# Minibinder design against UPF0145 protein BceJ2315_57450

The target is UPF0145 protein BceJ2315_57450 from Burkholderia cenocepacia.

Target sequence: MTESNRSLDDLSPARVTTAFDLPGHTTVRSLGVAQGIVVRSRSIVGSFGASLQTIFGGNITLYTSLCEKAREQAFDKMLAEACKLGANAIVAMRYDSTEIGSGVTEVICYGTAVQVAHAAGA

Starting binder: SLINVSLEELDLVTEEFVREALRQKPPGESEESFLRKMSEAIGLLRGEGFSDDNVAFAKRRATEVIREFFNQ

Predicted structure:
């Protein structure tokens, strides 16, 4: 199996980039924006952390882990949406994080869903 | 005052904390012992302004995650 024979069903993390183009490929079609959103409450995270430490003890590094999970979940949701659009790649991918009130944070992952062909041809 | 939280957010946060506690679990701790400790920890959320319904939901979700872990 060669790269030139890959179908539109071959979207993978390796075909997601923050750049406007995927190296070695030509954009054939733009399919729109794909995005994934995850919401977190700061008070809920703090309360769970305190409760778990009271009973289980230990040093729980939950802010880093929870941030990583939120980004991972948003990324996976973006991939799923891009797949539904028929994309085999995503360009101009970005993460953004914003407070939307009352100590609630939104984490978004988004990018342009595209169809690409290998620039070198078959 | 009571915390305003969606069930979707509570579900996600509960699962993440339970999986973190499972990752740090002492070798050989039984499912029953872990479930008891987690139920106690989640019960403490009432002191943080979580409603009875939220605490019950979090306990149910935590139980499901823990049982899945021990059944693998």

All structures and binding effects here are model predictions, and experiments might show something different.

## Around target Ile55 and Ile60

Trial 1 makes Q24I in the binder's first helix, where Gln24 only grazes target Asn59 and Ile60. Predicted binding is essentially unchanged. Ile24 rests against Ile60, but this nonpolar contact seems to add little, and the starting design remains the current lead.

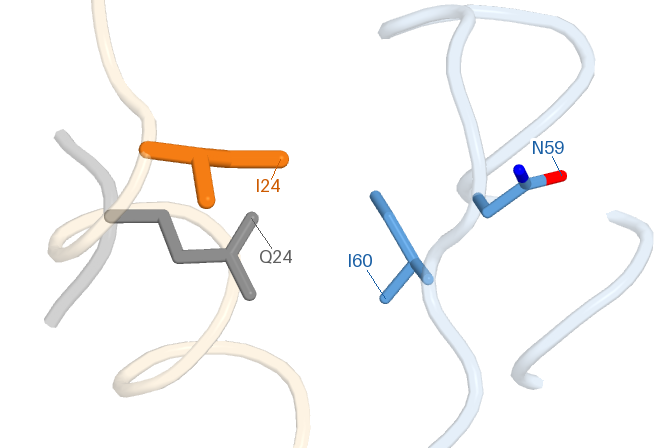
Q24I beside target Asn59 and Ile60, with the old side chain gray, the new one orange and target residues blue. These views use one predicted model apiece and draw its polar contacts as dashes; the text goes by what most predictions agree on, which may be fewer bonds.

In trial 2, E40A shortens a second-helix glutamate that leans on target Ile55. The substitution is predicted to be tolerated, with no gain, and is not kept. Alanine still reaches Ile55, so the carboxylate appears dispensable.

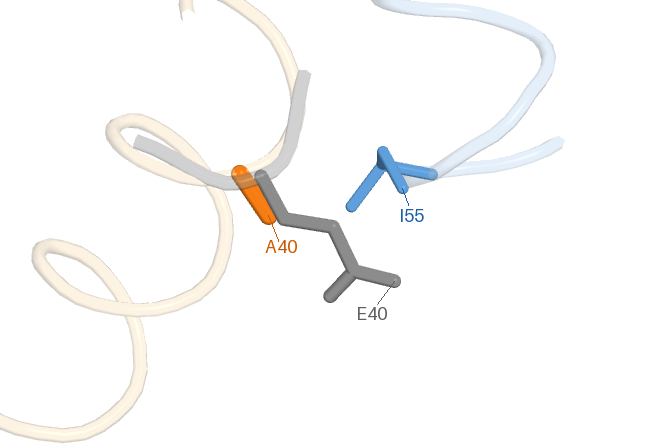
E40A next to target Ile55.

## The first helix and its approach loop

Trial 3 tests F17I. Binder Phe17 sits among target Val45, Phe48, Gly49, Leu52, Leu62 and Leu66. The variant performs on a par with the current lead in silico and is set aside. Ile17 gives up Val45 and Gly49 but retains the rest, suggesting that this hydrophobic patch does not require an aromatic ring.

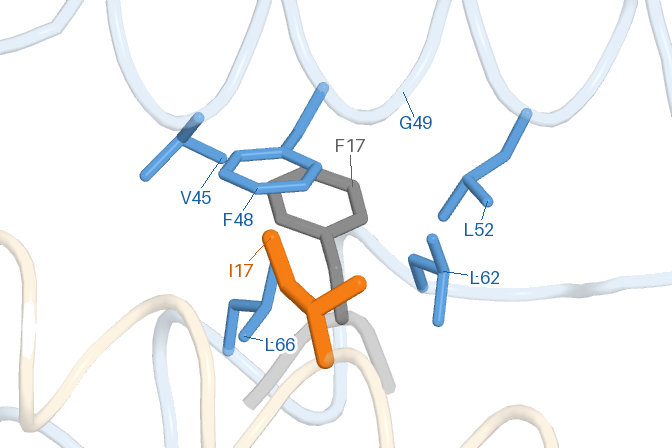
F17I among target Val45, Phe48, Gly49, Leu52, Leu62 and Leu66.

L10V/L12A, in trial 4, trims binder Leu10, which lies against target Phe48, and Leu12, which skims target Arg40 and Gln73. The pair is predicted to be neutral and is not adopted. Val10 loses Phe48 and only brushes target Ile44, while Ala12 remains marginal. Neither leucine looks essential.

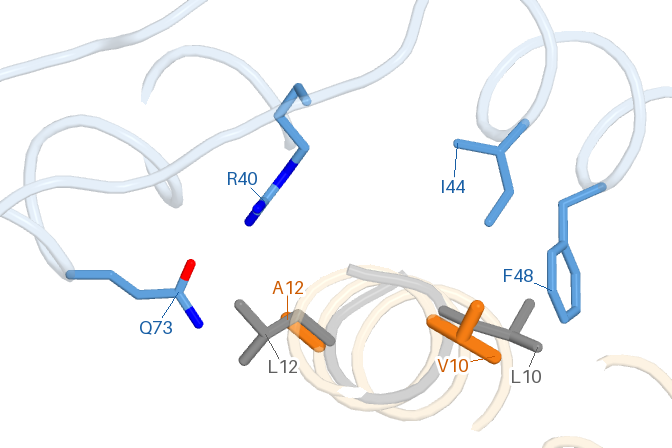
L10V/L12A near target Arg40, Ile44, Phe48 and Gln73.

Trial 5 combines I3A/E20I. Ile3, in the binder's opening loop, touches target Ile44, and Glu20 meets target Ile60 and Leu62. Computed binding holds level, so the current lead stays. Neither new residue keeps a steady contact, but binder Leu2 moves onto target Ser43 and Ile44, perhaps compensating.

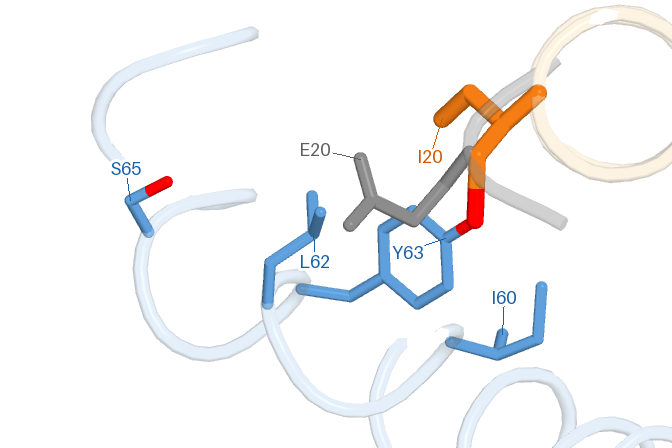
E20I near target Ile60 and Leu62.

With F17H, trial 6 returns to the binder phenylalanine in the patch around target Phe48. This substitution is predicted to boost binding and becomes the current lead. His17 contacts target Val45, Phe48 and Leu62 and hydrogen-bonds to the backbone of Gly49. Histidine probably suits the site because its compact ring can both pack and satisfy a polar backbone group, which phenylalanine and isoleucine side chains cannot do.

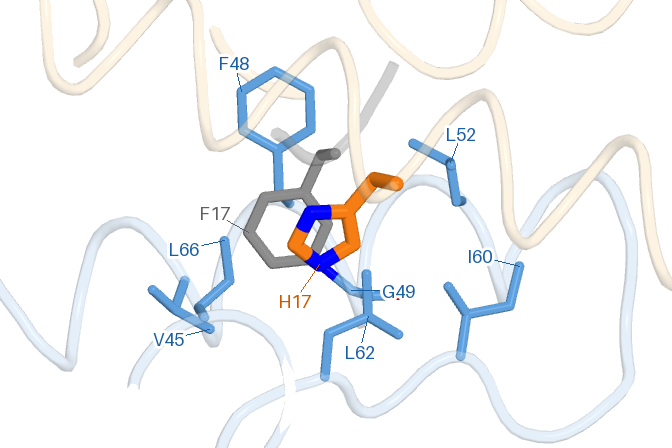
F17H with target Val45, Phe48, Gly49 and Leu62.

Trial 7 introduces L12Q at a binder leucine now resting on target Leu66 and Lys69. The variant outperforms the current lead in silico and replaces it. Gln12 lies against target Arg40 and Gln73 and hydrogen-bonds to Arg40. An amide likely matches these polar neighbours better than leucine or alanine does.

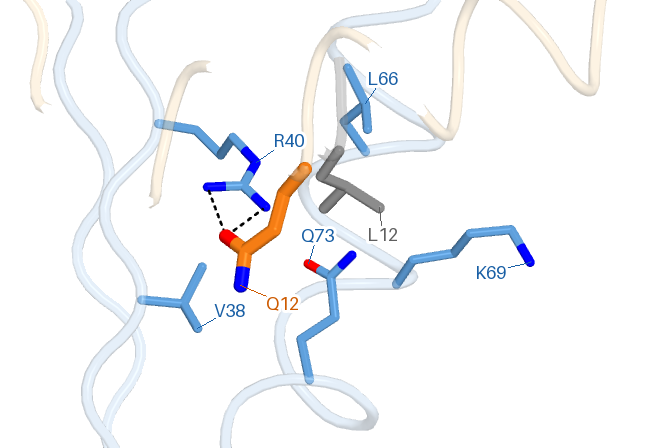
L12Q among target Arg40, Leu66, Lys69 and Gln73.

Trial 8 pairs I3L/T14Y, where binder Ile3 contacts target Ile44 and Thr14 contacts target Phe48. Together they are predicted to diminish binding and are dropped. Leu3 moves to target Val39 and Val104, and Tyr14 stays on Phe48. Binder Glu9 loses its contact with target Arg40 and its hydrogen bond to the Ser41 backbone, which may explain the decline, though either substitution could be responsible.

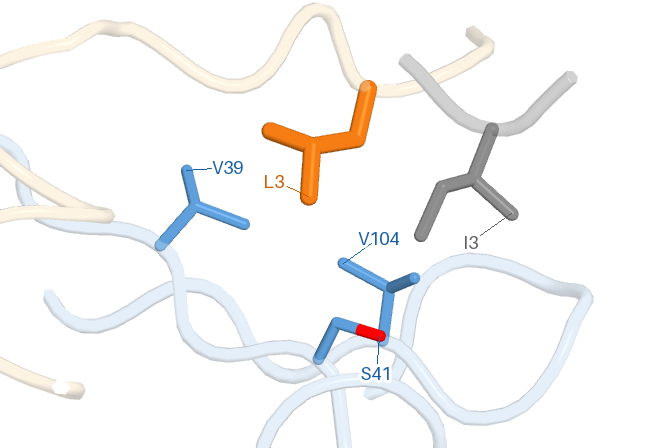
I3L near target Val39, Ser41 and Val104, with the old binder overlaid on the new pose.

In trial 9, E16Y replaces a binder glutamate lying against target Leu66 and Lys69. It is predicted to be severely damaging and is discarded. No reliable binding arrangement emerges, so the cause is uncertain. The ring may be too bulky, or the negative charge near Lys69 may matter.

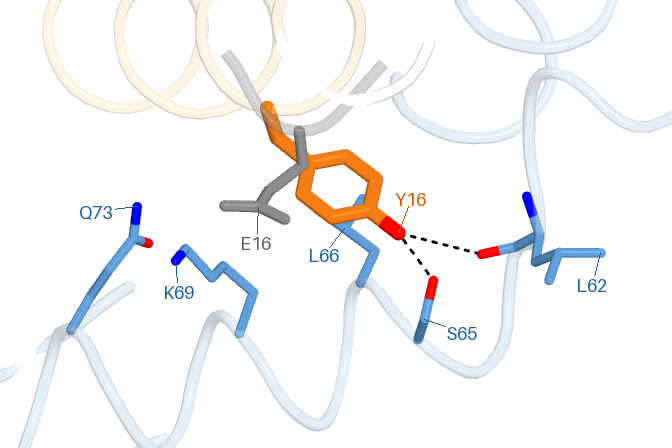
E16Y near target Leu66 and Lys69.

Trial 10 applies Q12L/H17M. Binder Gln12 hydrogen-bonds to target Arg40, and His17 to the target's Gly49 backbone from within the hydrophobic patch. This design underperforms in silico, leaving the current lead in place. Leu12 touches only target Gln73, and Met17 only target Phe48 and Leu52. Losing both hydrogen bonds is a plausible cause, consistent with trials 6 and 7.

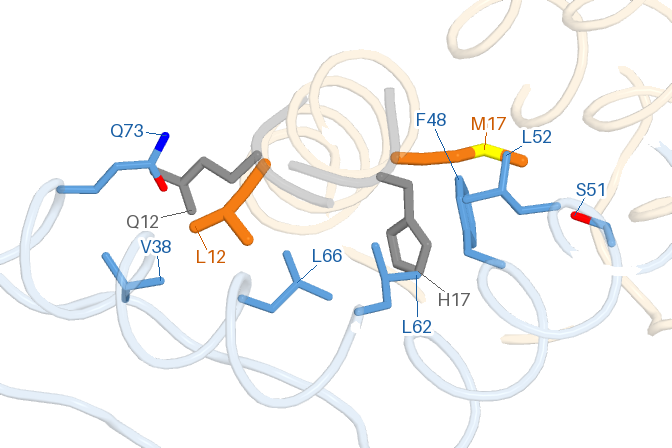
Q12L/H17M with target Phe48, Leu52, Leu62 and Gln73.

## Where both helices meet the target's helical face

Trial 11, A41V, enlarges a second-helix alanine that sits against target Leu52 and Ile55. The substitution is predicted to destabilize the complex greatly and is rejected. The binder has no dependable placement, possibly because the helices approach too closely here to admit a branched side chain.

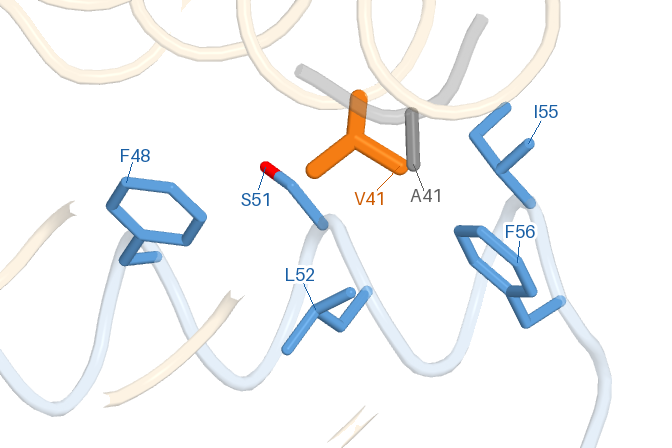
A41V facing target Leu52 and Ile55.

Trial 12 makes L44Q/A58S. Binder Leu44 covers target Ser51, Thr54 and Ile55, while Ala58, in the third helix, touches target Phe48. Predicted binding diminishes, and the pair is not kept. The binder shifts, Gln44 retains only Ser51, and Ser58 has no lasting contact. Polar groups seem ill suited to covering this largely nonpolar surface, although the two effects cannot be separated.

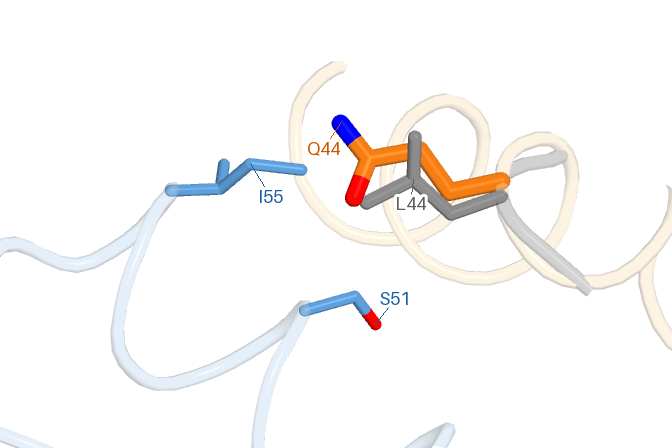
L44Q near target Ser51 and Ile55, with the old binder overlaid on the new pose.

I3Q/E20P follows in trial 13, altering binder Ile3 on target Ile44 and Glu20 on target Leu62. The variant underperforms badly in silico and is dropped. Its position on the target is unresolved. Since trial 5 tolerated losing both residues' contacts, proline disrupting the first helix is a likelier explanation, though Gln3 may contribute.

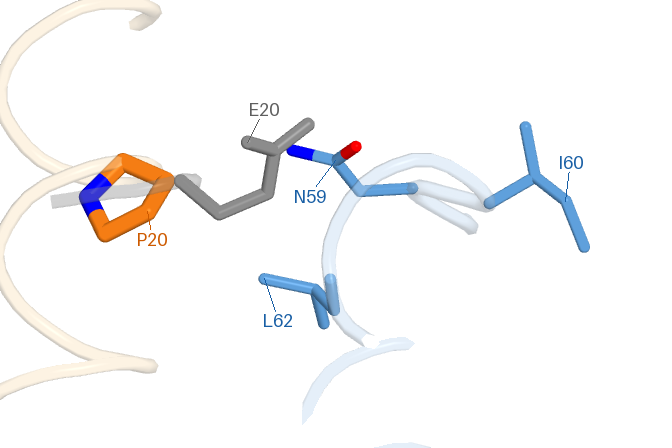
E20P near target Asn59, Ile60 and Leu62.

Trial 14 tries F34W/K37E. Binder Phe34 meets target Phe56, and Lys37 lies across target Ile55 and Phe56. The combination is predicted to be highly damaging and is not carried forward. With no trustworthy complex to inspect, both crowding by tryptophan and the charge reversal remain possible causes.

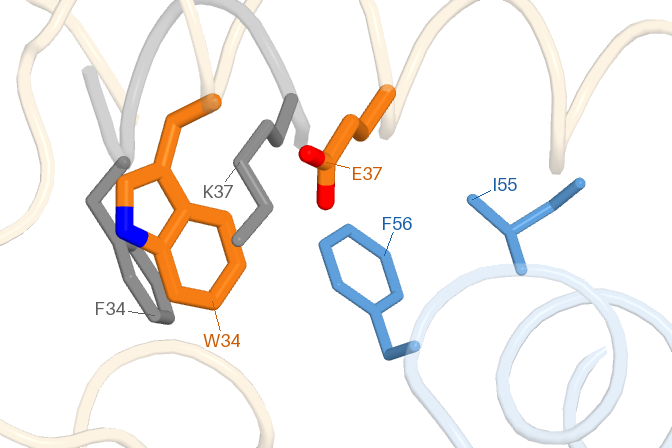
F34W/K37E beside target Ile55 and Phe56.

In trial 15, H17Y/M38V changes binder His17, bonded to the target's Gly49 backbone, and Met38, which reaches target Leu52 and Phe56. A steep loss of binding is predicted, and the current lead stands. The model cannot settle on a pose. Tyrosine cannot readily reproduce histidine's hydrogen-bond geometry and valine lacks methionine's reach, so either could be at fault.

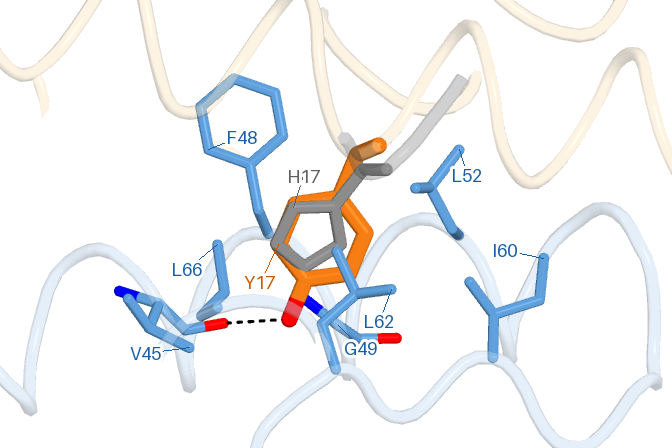
H17Y among target Val45, Phe48, Gly49, Leu52 and Leu62.

## The rim of the interface

Trial 16 brings in Q24R/E48K. Binder Gln24 now hydrogen-bonds to the backbone of target Asn59, and Glu48 touches target Ser47. The pair is predicted to be advantageous and enters the current lead. Arg24 preserves the backbone bond, and Lys48 extends from Ser47 to target Ser51. These small differences do not clearly explain the gain or show which substitution supplies it.

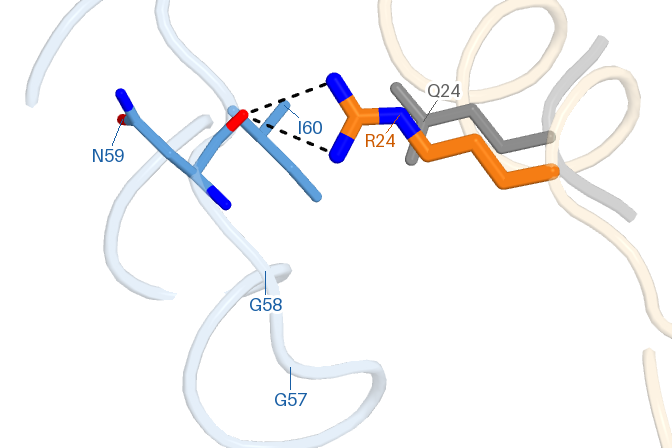
Q24R beside the target loop from Gly57 to Ile60.

Trial 17 makes S6D/E9D. Binder Ser6 has no consistent partner, while Glu9 touches target Arg40 and Ile44 and hydrogen-bonds to target Ser41, including its backbone. The substitutions are predicted to stabilize the complex, and both are carried forward. Asp6 and Asp9 contact target Val39, and Asp9 forms a salt bridge with Arg40 while keeping the Ser41 backbone bond. The shorter acid may be better placed to serve both partners, though Asp6 could share the credit.

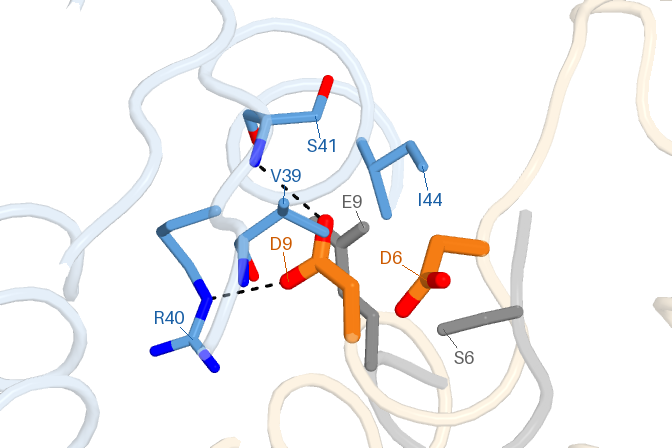
S6D/E9D along target Val39, Arg40, Ser41 and Ile44.

Trial 18, D9I, replaces the binder aspartate that engages target Val39, Arg40 and Ser41. It is predicted to diminish binding sharply and is rejected. Ile9 keeps only Val39, losing the salt bridge and backbone hydrogen bond, and binder Gln12 also leaves Arg40. This single substitution suggests that the carboxylate anchors this end of the helix.

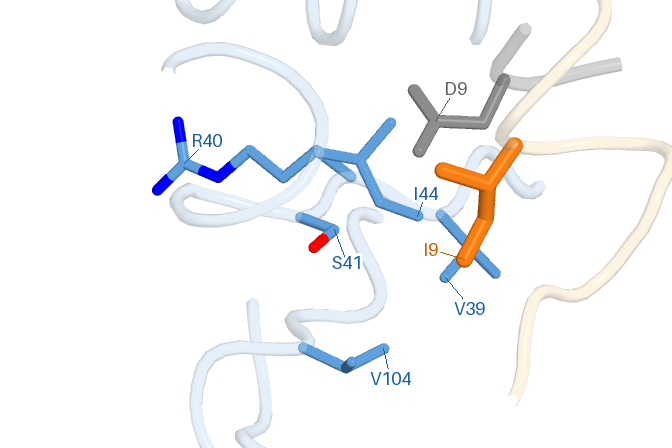
D9I against target Val39, Arg40 and Ser41.

Trial 19 tests E16M/I42L, where binder Glu16 lies on target Leu66 and Lys69 and Ile42 touches target Phe48. The design underperforms by a wide margin in silico and is not kept. Met16 retains those neighbours and adds target Ser65, and Leu42 stays on Phe48, but binder Asp9 loses its packing against target Val39 and Arg40. Together with trial 9, this hints that position 16 needs its charge, although I42L is not tested alone.

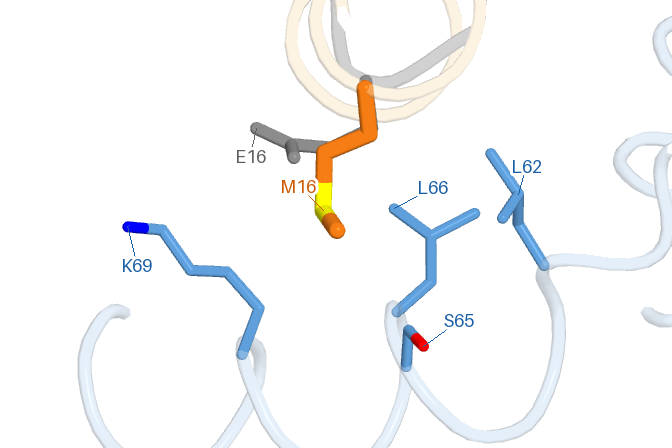
E16M near target Ser65, Leu66 and Lys69.

## The resulting complex

The best design comes from trial 17 and carries S6D/E9D/L12Q/F17H/Q24R/E48K. It far outperforms the starting binder in silico, with a confidently predicted interface.

Final binder: SLINVDLEDLDQVTEEHVREALRRKPPGESEESFLRKMSEAIGLLRGKGFSDDNVAFAKRRATEVIREFFNQ

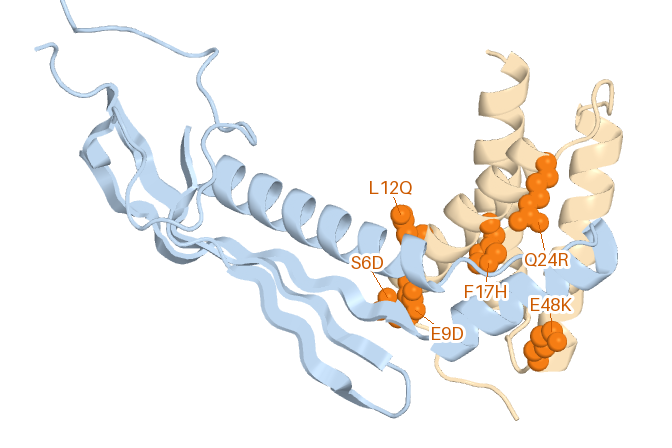
The final complex, with the target pale blue, the binder pale orange and side chains that differ from the start as orange spheres.

## What the target wants from a binder

The predictions favor nonpolar coverage of the target's helical face. Binder Val13, Ile42 and Leu45 gather around target Phe48, while Phe34, Met38, a small Ala41 and Leu44 cover the stretch from target Leu52 to Phe56. Histidine is the preferred residue tried at binder position 17, although its bond to target Gly49 is not seen in the final complex.

At the rim, they favor polar partners: binder Asp9 for target Arg40 and the Ser41 backbone, Gln12 beside Arg40, and Glu16 beside target Lys69. Binder Arg24 with Lys48 is favored as a pair, as is Asp6 with Asp9. Binder positions 10 and 40 appear to accept smaller side chains.

The predictions argue against replacing the acids at binder positions 9 and 16 with hydrophobic residues, or enlarging Ala41. On less certain evidence from paired substitutions, they also disfavor proline in the first helix, a polar residue at position 44, and changes to the binder residues that contact target Phe56.